Designing a nanobody against a microsporidian elongation factor

How can a binder grip a surface rich in glutamines and lysines, with nonpolar groups scattered among them? Burying polar side chains costs them their bonds to water, so a binder must offer replacement partners while fitting the surface closely. Here the target is transcription elongation factor 1 homolog from Microsporidia, and the binder is a nanobody. Every structure and binding effect below is a computed prediction, not a measurement.

Target sequence: MGRKKVRRAKIKKPRTILPLEKRFACPKCNQDSVVQCKVIKHQSKGYAICTVCQAQFRCEANNLTNPIDIYSEWIDECNK

Starting nanobody: QVQLVETGGGLVQAGGSLRLSCVASGGTESIISVGWFRQAPGKERDFVAGISRGGGSTYYQDSVKGRFTISRDNAKNTVYLQMNSLKPEDTAVYYCKALYIDYYGGGEYAPVWGRGTLVTVSS

Modelled complex:
Amino acid sequence: MGRKKVRRAKIKKPRTILPLEKRFACPKCNQDSVVQCKVIKHQSKGYAICTVCQAQFRCEANNLTNPIDIYSEWIDECNK
Amino acid sequence: QVQLVETGGGLVQAGGSLRLSCVASGGTESIISVGWFRQAPGKERDFVAGISRGGGSTYYQDSVKGRFTISRDNAKNTVYLQMNSLKPEDTAVYYCKALYIDYYGGGEYAPVWGRGTLVTVSS
């Protein structure tokens, strides 16, 4: 019988801040390697953010979306 | 909750200098960017200067380049804006803005603003 008390069996630490595995140039401030892109799976959304000038882009995303896809959409929007 | 407090605003004559401070508290490890924005009367809030988390990259609005310097002191969780050679058109409320990762909201990026500090540059 073991039990119970649901032990703290899965004490989860807060998520670590994800390292920037791929960073891109910002289309607004032109600084290299300052844009990070992220897919938020629960919301089916993609985000690209410049960590220097804080320019942002948001788009729809799915489980096949990669960071470069988000960045490419941002570049396309900026060139419109 | 991440919180930002700006200080250092005031009245200064054209050509003068001011140093603004933005002190961050509350979950500062989740901050990925801090920058300065300003809003002149009747205008929209505009970007002024930004600095990367590690401090290695900075960017300035063209109209302040060469006059303003953004810097950070990580031990104090503080970002500074040194404003030199001030002009009347620099008159505005200056806001500090941080972007942070909201781990409890699913890892989204979320903004937080300070309350602002007024800078008035007289002729």
């Amino acid at each position: 019988m073991g039990r119970k008390k649901v032990r703290r069996a899965k004490i989860k630490k807060p998520r670590t801040i994800l390292p920037l595995e791929k960073r891109f140039a910002c289309p607004k401030c032109n600084q290299d390697s300052v844009v990070q892109c992220k897919v938020i799976k629960h919301q089916s959304k993609g985000y690209a953010i410049c960590t220097v000038c804080q320019a942002q882009f948001r788009c729809e995303a799915n489980n096949l979306t990669n960071p470069i896809d988000i960045y490419s959409e941002w570049i396309d929007e900026c060139n419109k | 909750q991440v919180q930002l407090v700006e200080t250092g605003g005031g009245l200064v004559q054209a050509g003068g200098s001011l140093r603004l401070s933005c002190v961050a508290s509350g979950g500062t490890e989740s901050i990925i960017s801090v920058g300065w924005f300003r809003q002149a009367p009747g205008k929209e809030r505009d970007f002024v200067a930004g600095i990367s988390r590690g401090g290695g990259s900075t960017y300035y609005q063209d109209s302040v380049k060469g006059r303003f310097t953004i810097s950070r002191d990580n031990a104090k969780n503080t970002v500074y804006l040194q404003m030199n050679s001030l002009k009347p058109e620099d008159t505005a409320v200056y806001y500090c803005k941080a972007l942070y990762i909201d781990y409890y909201g699913g890892g989204e990026y979320a903004p937080v603003w300070g309350r602002g500090t007024l800078v008035t540059v007289s002729s």

Numbering runs sequentially along each chain, without an antibody scheme. Residues belong to the nanobody unless marked as the target's, and CDR1 to CDR3 are its binding loops. Each trial alters the working design, the best so far, and is compared with it.

Trial 1. Is predicted binding lost with valine 34 to serine and glutamate 108 to asparagine? Val34 in CDR1 grazes target Gln54, while Glu108 in CDR3 rests on target Gln43 and hydrogen-bonds to it. Result: Yes, it declines sharply. No reliable pose emerges, so either change could be responsible. Both are discarded.

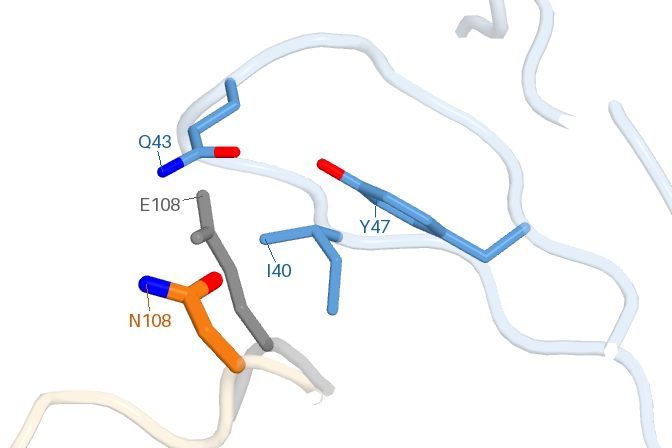
Glutamate 108 to asparagine, overlaid on the earlier pose near target Ile40, Gln43 and Tyr47, with the old side chain gray, the new orange and target residues blue. Here and below, any dashes link polar atoms that lie close in one sampled model; some don't hold up in repeat predictions, and the text doesn't count them.

Trial 2. Is tyrosine 103 to glutamine predicted to strengthen or weaken binding? This CDR3 ring only brushes target Arg15. Result: Neither; predicted binding stays about the same. Gln103 finds no lasting partner, suggesting that the ring contributes little in this design. Tyr103 stays.

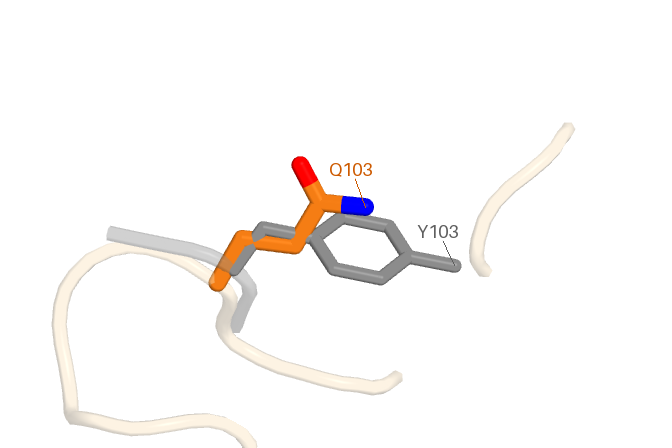
Tyrosine 103 to glutamine, with the old binder overlaid on the new pose and no target residue close enough to draw.

Trial 3. Do tyrosine 59 to lysine and lysine 97 to histidine improve predicted binding? Tyr59 in CDR2 covers target Cys29 and Cys53. Lys97 in CDR3 lies against target Gln54, making hydrogen bonds that include a backbone bond. Result: No, they make it much worse. The complex cannot be placed with confidence. Putting a charge beside the cysteines or disturbing the Gln54 bonds could each explain this, and neither change is kept.

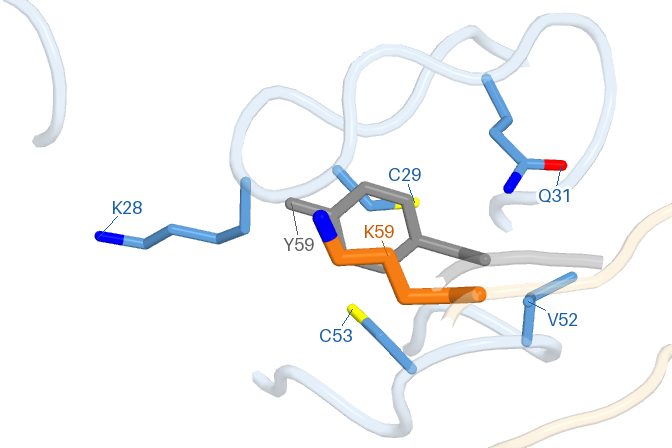
Tyrosine 59 to lysine, with target Cys29, Val52 and Cys53.

Trial 4. Would serine 52 to lysine disrupt binding? This small CDR2 residue lightly touches target Thr51 and Val52. Result: Yes, predicted binding is severely disrupted, leaving no dependable pose. A long, charged side chain probably cannot fit beside this uncharged patch. Ser52 remains.

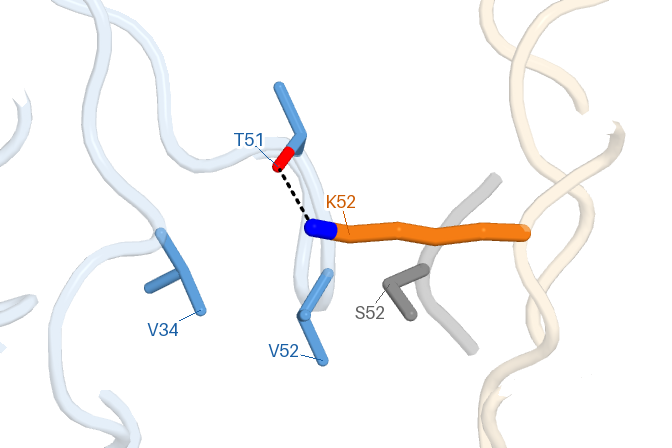
Serine 52 to lysine, with target Val34, Thr51 and Val52.

Trial 5. Do glycine 50 to leucine and leucine 99 to arginine favour binding or disfavour it? Gly50 in CDR2 skims target Val52, and Leu99 in CDR3 packs against target Ile49 and Gln54. Result: They strongly disfavour it in the prediction, and the pose is unresolved. Crowding at 50 and a charge against the nonpolar target Ile49 are both plausible causes. The pair is dropped.

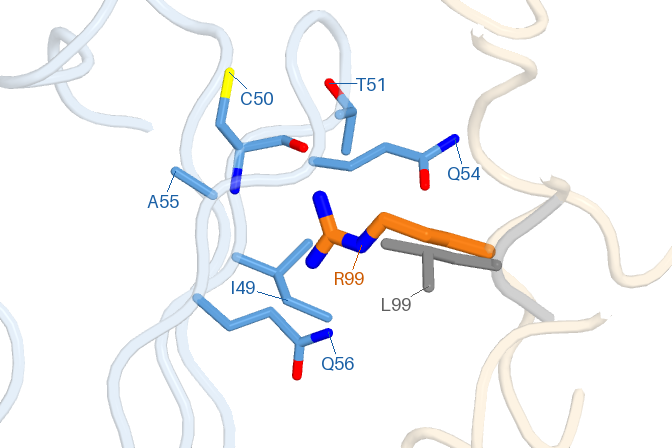
Leucine 99 to arginine, overlaid on the earlier pose near target Ile49, Gln54 and Gln56.

Trial 6. Is binding lost with glycine 35 to arginine and lysine 97 to arginine? Gly35 in CDR1 makes marginal contact with target Gln54, the hydrogen-bond partner of Lys97. Result: Yes, predicted binding falls steeply, with no trustworthy pose. Position 97 keeps its charge, but two bulky guanidinium groups may overfill the space around that glutamine. The working design stands.

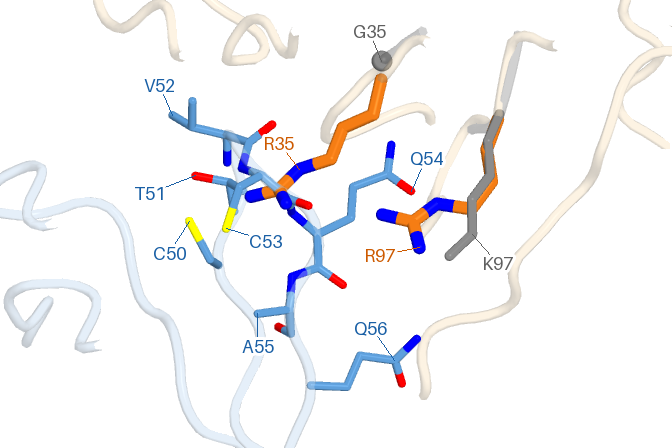
Glycine 35 and lysine 97 to arginine, overlaid on the earlier pose near target Cys53, Gln54 and Gln56.

Trial 7. Is tyrosine 109 to serine predicted to strengthen or weaken binding? This CDR3 tyrosine hydrogen-bonds to target Gln36 and spreads across target Gln36, Lys38, Tyr47 and Ile49. Result: Neither; predicted binding hardly moves. Ser109 touches target Tyr47, and both it and Gly107 form backbone hydrogen bonds with that residue, perhaps compensating for the missing ring. Tyr109 is retained.

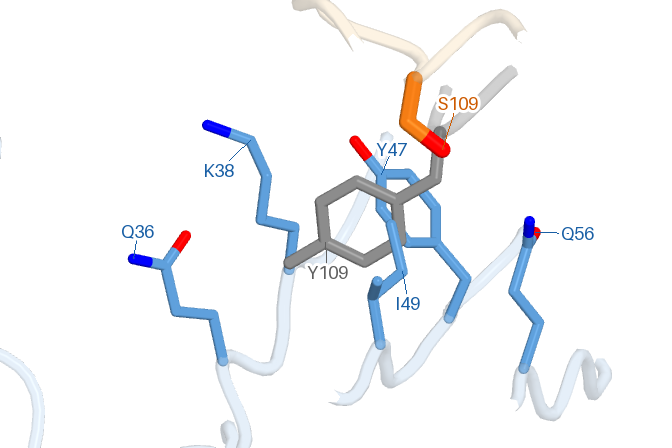
Tyrosine 109 to serine, with target Gln36, Lys38, Tyr47 and Ile49.

Trial 8. Does glycine 106 to tyrosine improve predicted binding? Gly106 in CDR3 just reaches target Ile40. Result: Yes. Tyr106 stacks against target His42, in a helix, and hydrogen-bonds to it, while Ile32 gains contact with target Ile49. There appears to be room here for a ring with a polar tip. This becomes the working design.

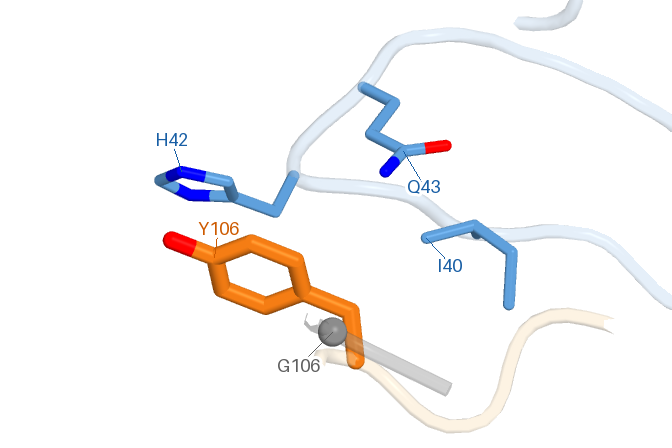
Glycine 106 to tyrosine, with target Ile40, His42 and Gln43.

Trial 9. Would isoleucine 101 to valine and tyrosine 109 to glutamine disrupt binding? Both are in CDR3. Ile101 grazes target Lys38, while Tyr109 bonds to target Gln36 and covers target Lys38, Tyr47 and Ile49. Result: Yes, predicted binding is weakened. The pose shifts, Val101 has no stable contact, and Gln109 only brushes target Tyr47 and Arg58. Tyr106 loses its packing on target His42, and Gly107 its backbone bond to target Lys38. Since serine was tolerated at 109, losing the ring may not be the whole explanation. Neither change is kept.

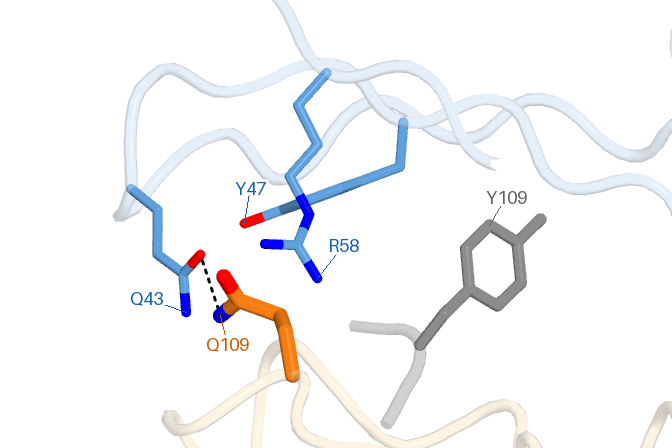
Tyrosine 109 to glutamine, with the old binder overlaid on the new pose near target Gln43, Tyr47 and Arg58.

Trial 10. Do serine 30 to aspartate and leucine 99 to tyrosine favour binding or disfavour it? Ser30 in CDR1 has no regular partner, and Leu99 now rests on target Gln54. Result: The prediction favours them. Asp30 forms a salt bridge with target Lys13, while Tyr99 covers target Ile49 and Gln54 and hydrogen-bonds to target Gln56. Phe37 gains contact with target Gln54, and Tyr59 with target Cys53. Charge pairing and broader packing could both help. Both changes enter the working design.

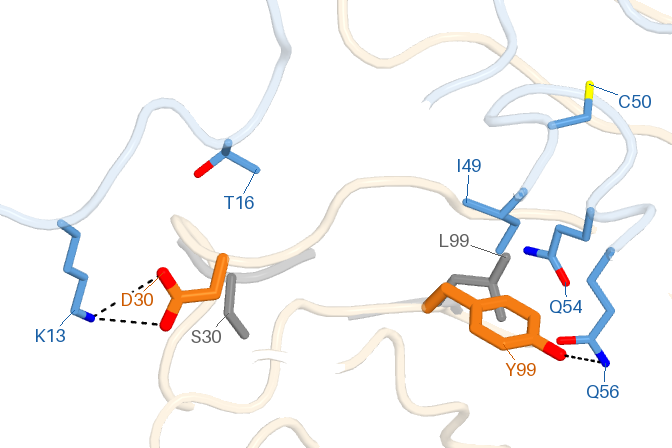
Serine 30 to aspartate and leucine 99 to tyrosine, with target Lys13, Ile49, Gln54 and Gln56.

Trial 11. Is binding lost with serine 33 to threonine? Ser33 in CDR1 nestles against target Thr51 and Gln54, hydrogen-bonding to the backbone of the first and also to the second. Result: Yes, predicted binding drops sharply, and no credible pose is found. Threonine keeps the hydroxyl, so its extra methyl probably crowds the site or turns that hydroxyl away from its partners. Ser33 stays.

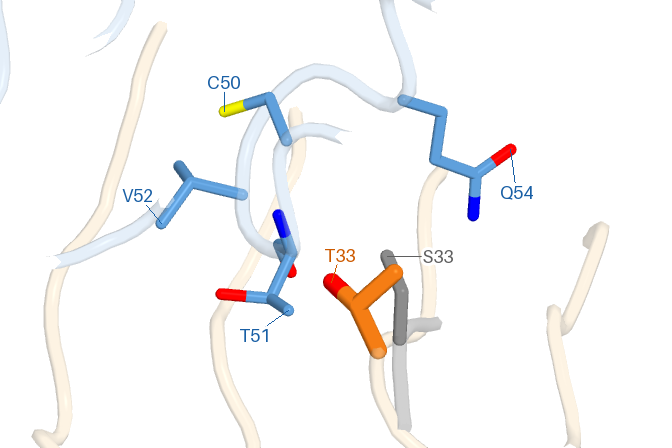
Serine 33 to threonine, overlaid on the earlier pose near target Thr51 and Gln54.

Trial 12. Is tyrosine 99 to phenylalanine predicted to strengthen or weaken binding? Tyr99 lies on target Ile49 and Gln54 and bonds to target Gln56. Result: Neither; predicted binding is about level. Phe99 packs on all three without the hydrogen bond, so the hydroxyl seems dispensable. Added packing by Glu108 on target Ile40 and Tyr47, and by Tyr109 on target Gln36, may also compensate. Tyr99 remains.

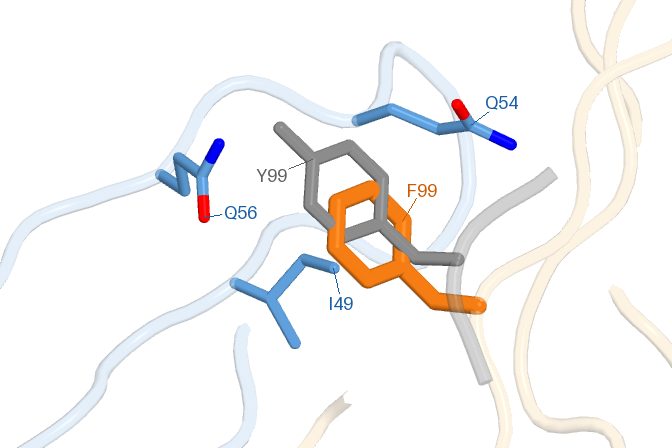
Tyrosine 99 to phenylalanine, with target Ile49, Gln54 and Gln56.

Trial 13. Do isoleucine 32 to glutamine and glycine 50 to phenylalanine improve predicted binding? Ile32 in CDR1 sits against target Thr16, Ile17 and Ile49, while Gly50 skims target Val52. Result: No, they make it far worse, and the pose is uncertain. Both trials that enlarge Gly50 fare badly, hinting at limited room, but both include a second change. Here, a polar amide among the target's isoleucines could also be costly. Both changes are discarded.

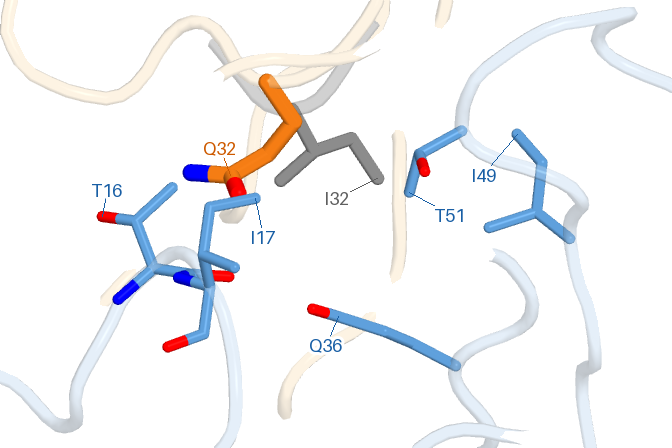
Isoleucine 32 to glutamine, overlaid on the earlier pose near target Thr16, Ile17 and Ile49.

Trial 14. Would tyrosine 99 to asparagine and tyrosine 103 to tryptophan disrupt binding? Tyr99 contacts target Ile49, Gln54 and Gln56, and Tyr103 now lies on target Lys13 and Pro14. Result: Yes, predicted binding suffers. Asn99 touches target Ile49 and bonds to both glutamines. Trp103 extends its packing to target Lys10 and Ile11, with a backbone-to-backbone bond to the latter. However, Ser33 loses its hydrogen bonds to target Thr51 and Gln54, which may outweigh these gains. The pair is dropped.

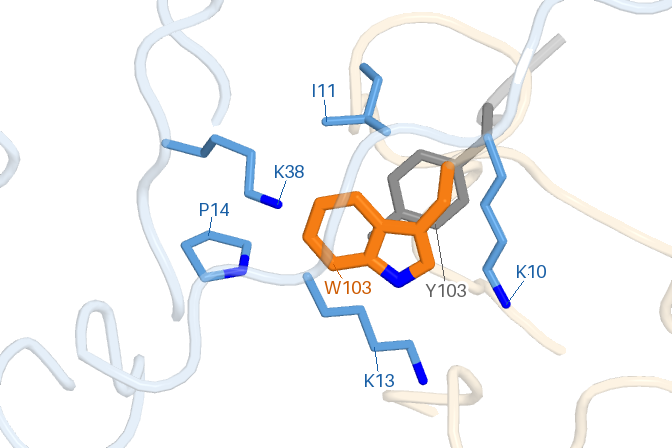
Tyrosine 103 to tryptophan, with target Lys10, Ile11, Lys13 and Pro14.

Trial 15. Do serine 57 to tyrosine and tyrosine 59 to phenylalanine favour binding or disfavour it? In CDR2, Ser57 lightly touches target Gln31, Val34 and Val52, and Tyr59 covers target Cys29 and Cys53. Result: They disfavour predicted binding. Yet Tyr57 packs on all three of the serine's neighbours, Phe59 keeps both cysteine contacts, and Glu108 gains target Ile40. The contacts do not explain the decline. The working design stands.

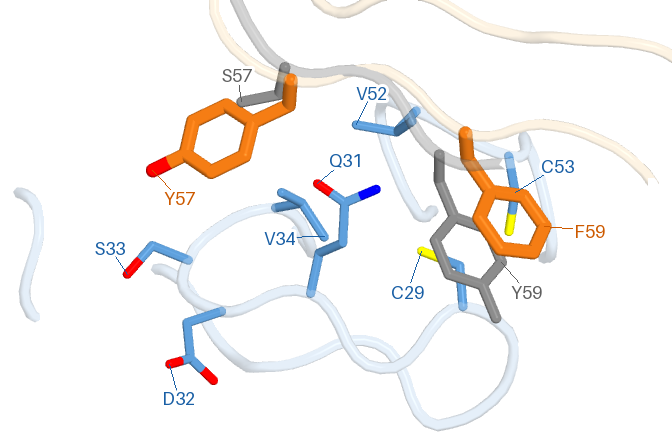
Serine 57 to tyrosine and tyrosine 59 to phenylalanine, with target Cys29, Gln31, Val34, Val52 and Cys53.

Trial 16. Is binding lost with tyrosine 103 to phenylalanine? The tyrosine rests on target Lys13 and Pro14. Result: No, predicted binding is preserved. Phe103 keeps both contacts, suggesting that the hydroxyl adds little. With no clear gain, Tyr103 stays.

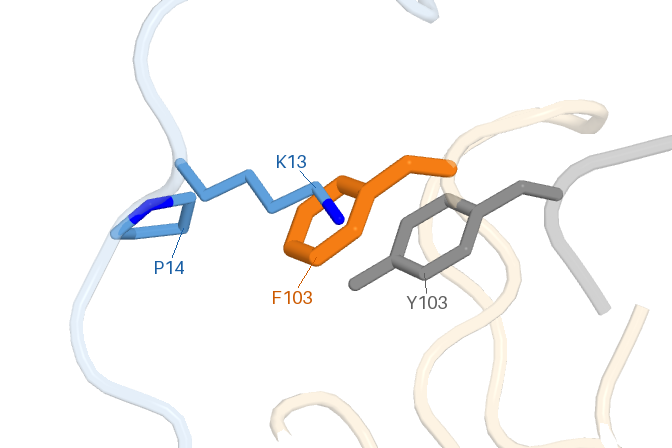
Tyrosine 103 to phenylalanine, with target Lys13 and Pro14.

Trial 17. Are glutamate 29 to aspartate and glycine 55 to aspartate predicted to strengthen or weaken binding? Glu29 in CDR1 has a salt bridge with target Lys13 and a backbone hydrogen bond with target Thr16. Gly55 in CDR2 has no consistent contact. Result: They are predicted to strengthen it. Asp29 keeps only the backbone bond, and Asp55 finds no partner. Elsewhere, Ser33 gains a backbone bond with target Gln54, Ser52 packs on target Thr51, and Glu108 on target Tyr47. Phe37 leaves target Gln54, and Tyr99 loses its bond to target Gln56. The changed residues' own contacts do not explain the gain, which may reflect a subtle resettling. Both changes are kept.

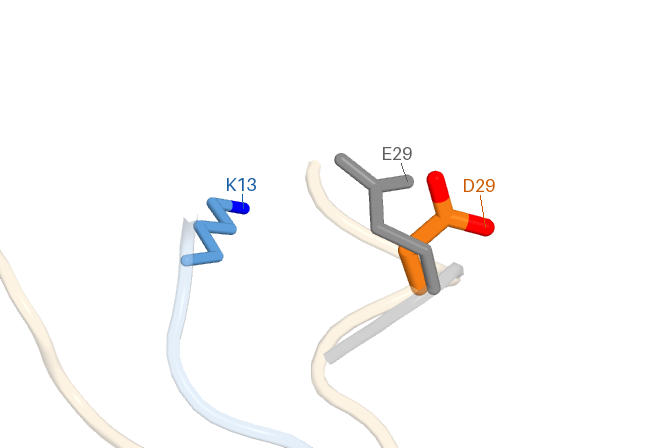
Glutamate 29 to aspartate, with target Lys13.

The best design overall comes from trial 17 and carries Asp29, Asp30, Asp55, Tyr99 and Tyr106. It is predicted to bind far better than the starting nanobody, with a confidently modelled interface.

Final nanobody: QVQLVETGGGLVQAGGSLRLSCVASGGTDDIISVGWFRQAPGKERDFVAGISRGDGSTYYQDSVKGRFTISRDNAKNTVYLQMNSLKPEDTAVYYCKAYYIDYYGYGEYAPVWGRGTLVTVSS

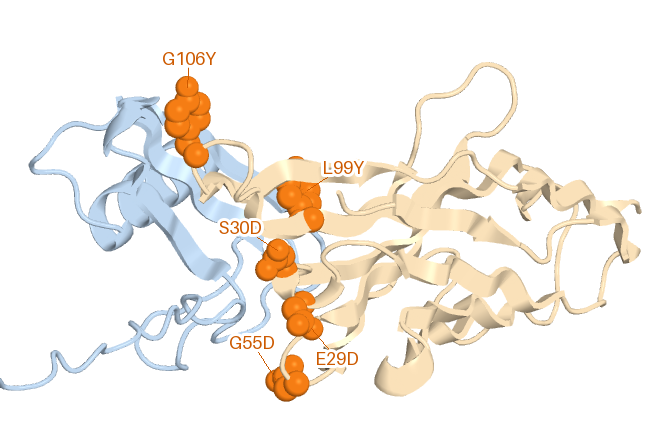
The final complex, with the target pale blue, the binder pale orange and side chains that differ from the start as orange spheres.

What does this target want from a binder? The predictions favour a close fit around target Thr51 to Gln54, with serines at 33 and 52. Lys97 bonds to target Gln54, while Phe47 and Tyr59 cover target Cys53. Gly35, Gly50, Tyr59 and Lys97 look worth preserving, although they are only tested in paired changes.

Around this centre, the predictions favour tyrosine at 106, against target Ile40, His42 and Gln43, and either tyrosine or phenylalanine at 99, over target Ile49, Gln54 and Gln56. Asp30 supplies a negative charge for target Lys13, and Ile32 a nonpolar surface for target Ile17. Positions 103 and 109 each tolerate at least one polar replacement.

Avoid extra bulk or new positive charge near the centre, where even an added methyl at 33 is predicted to be costly. Be wary, too, of new outer contacts that come at the expense of the Ser33 hydrogen bonds.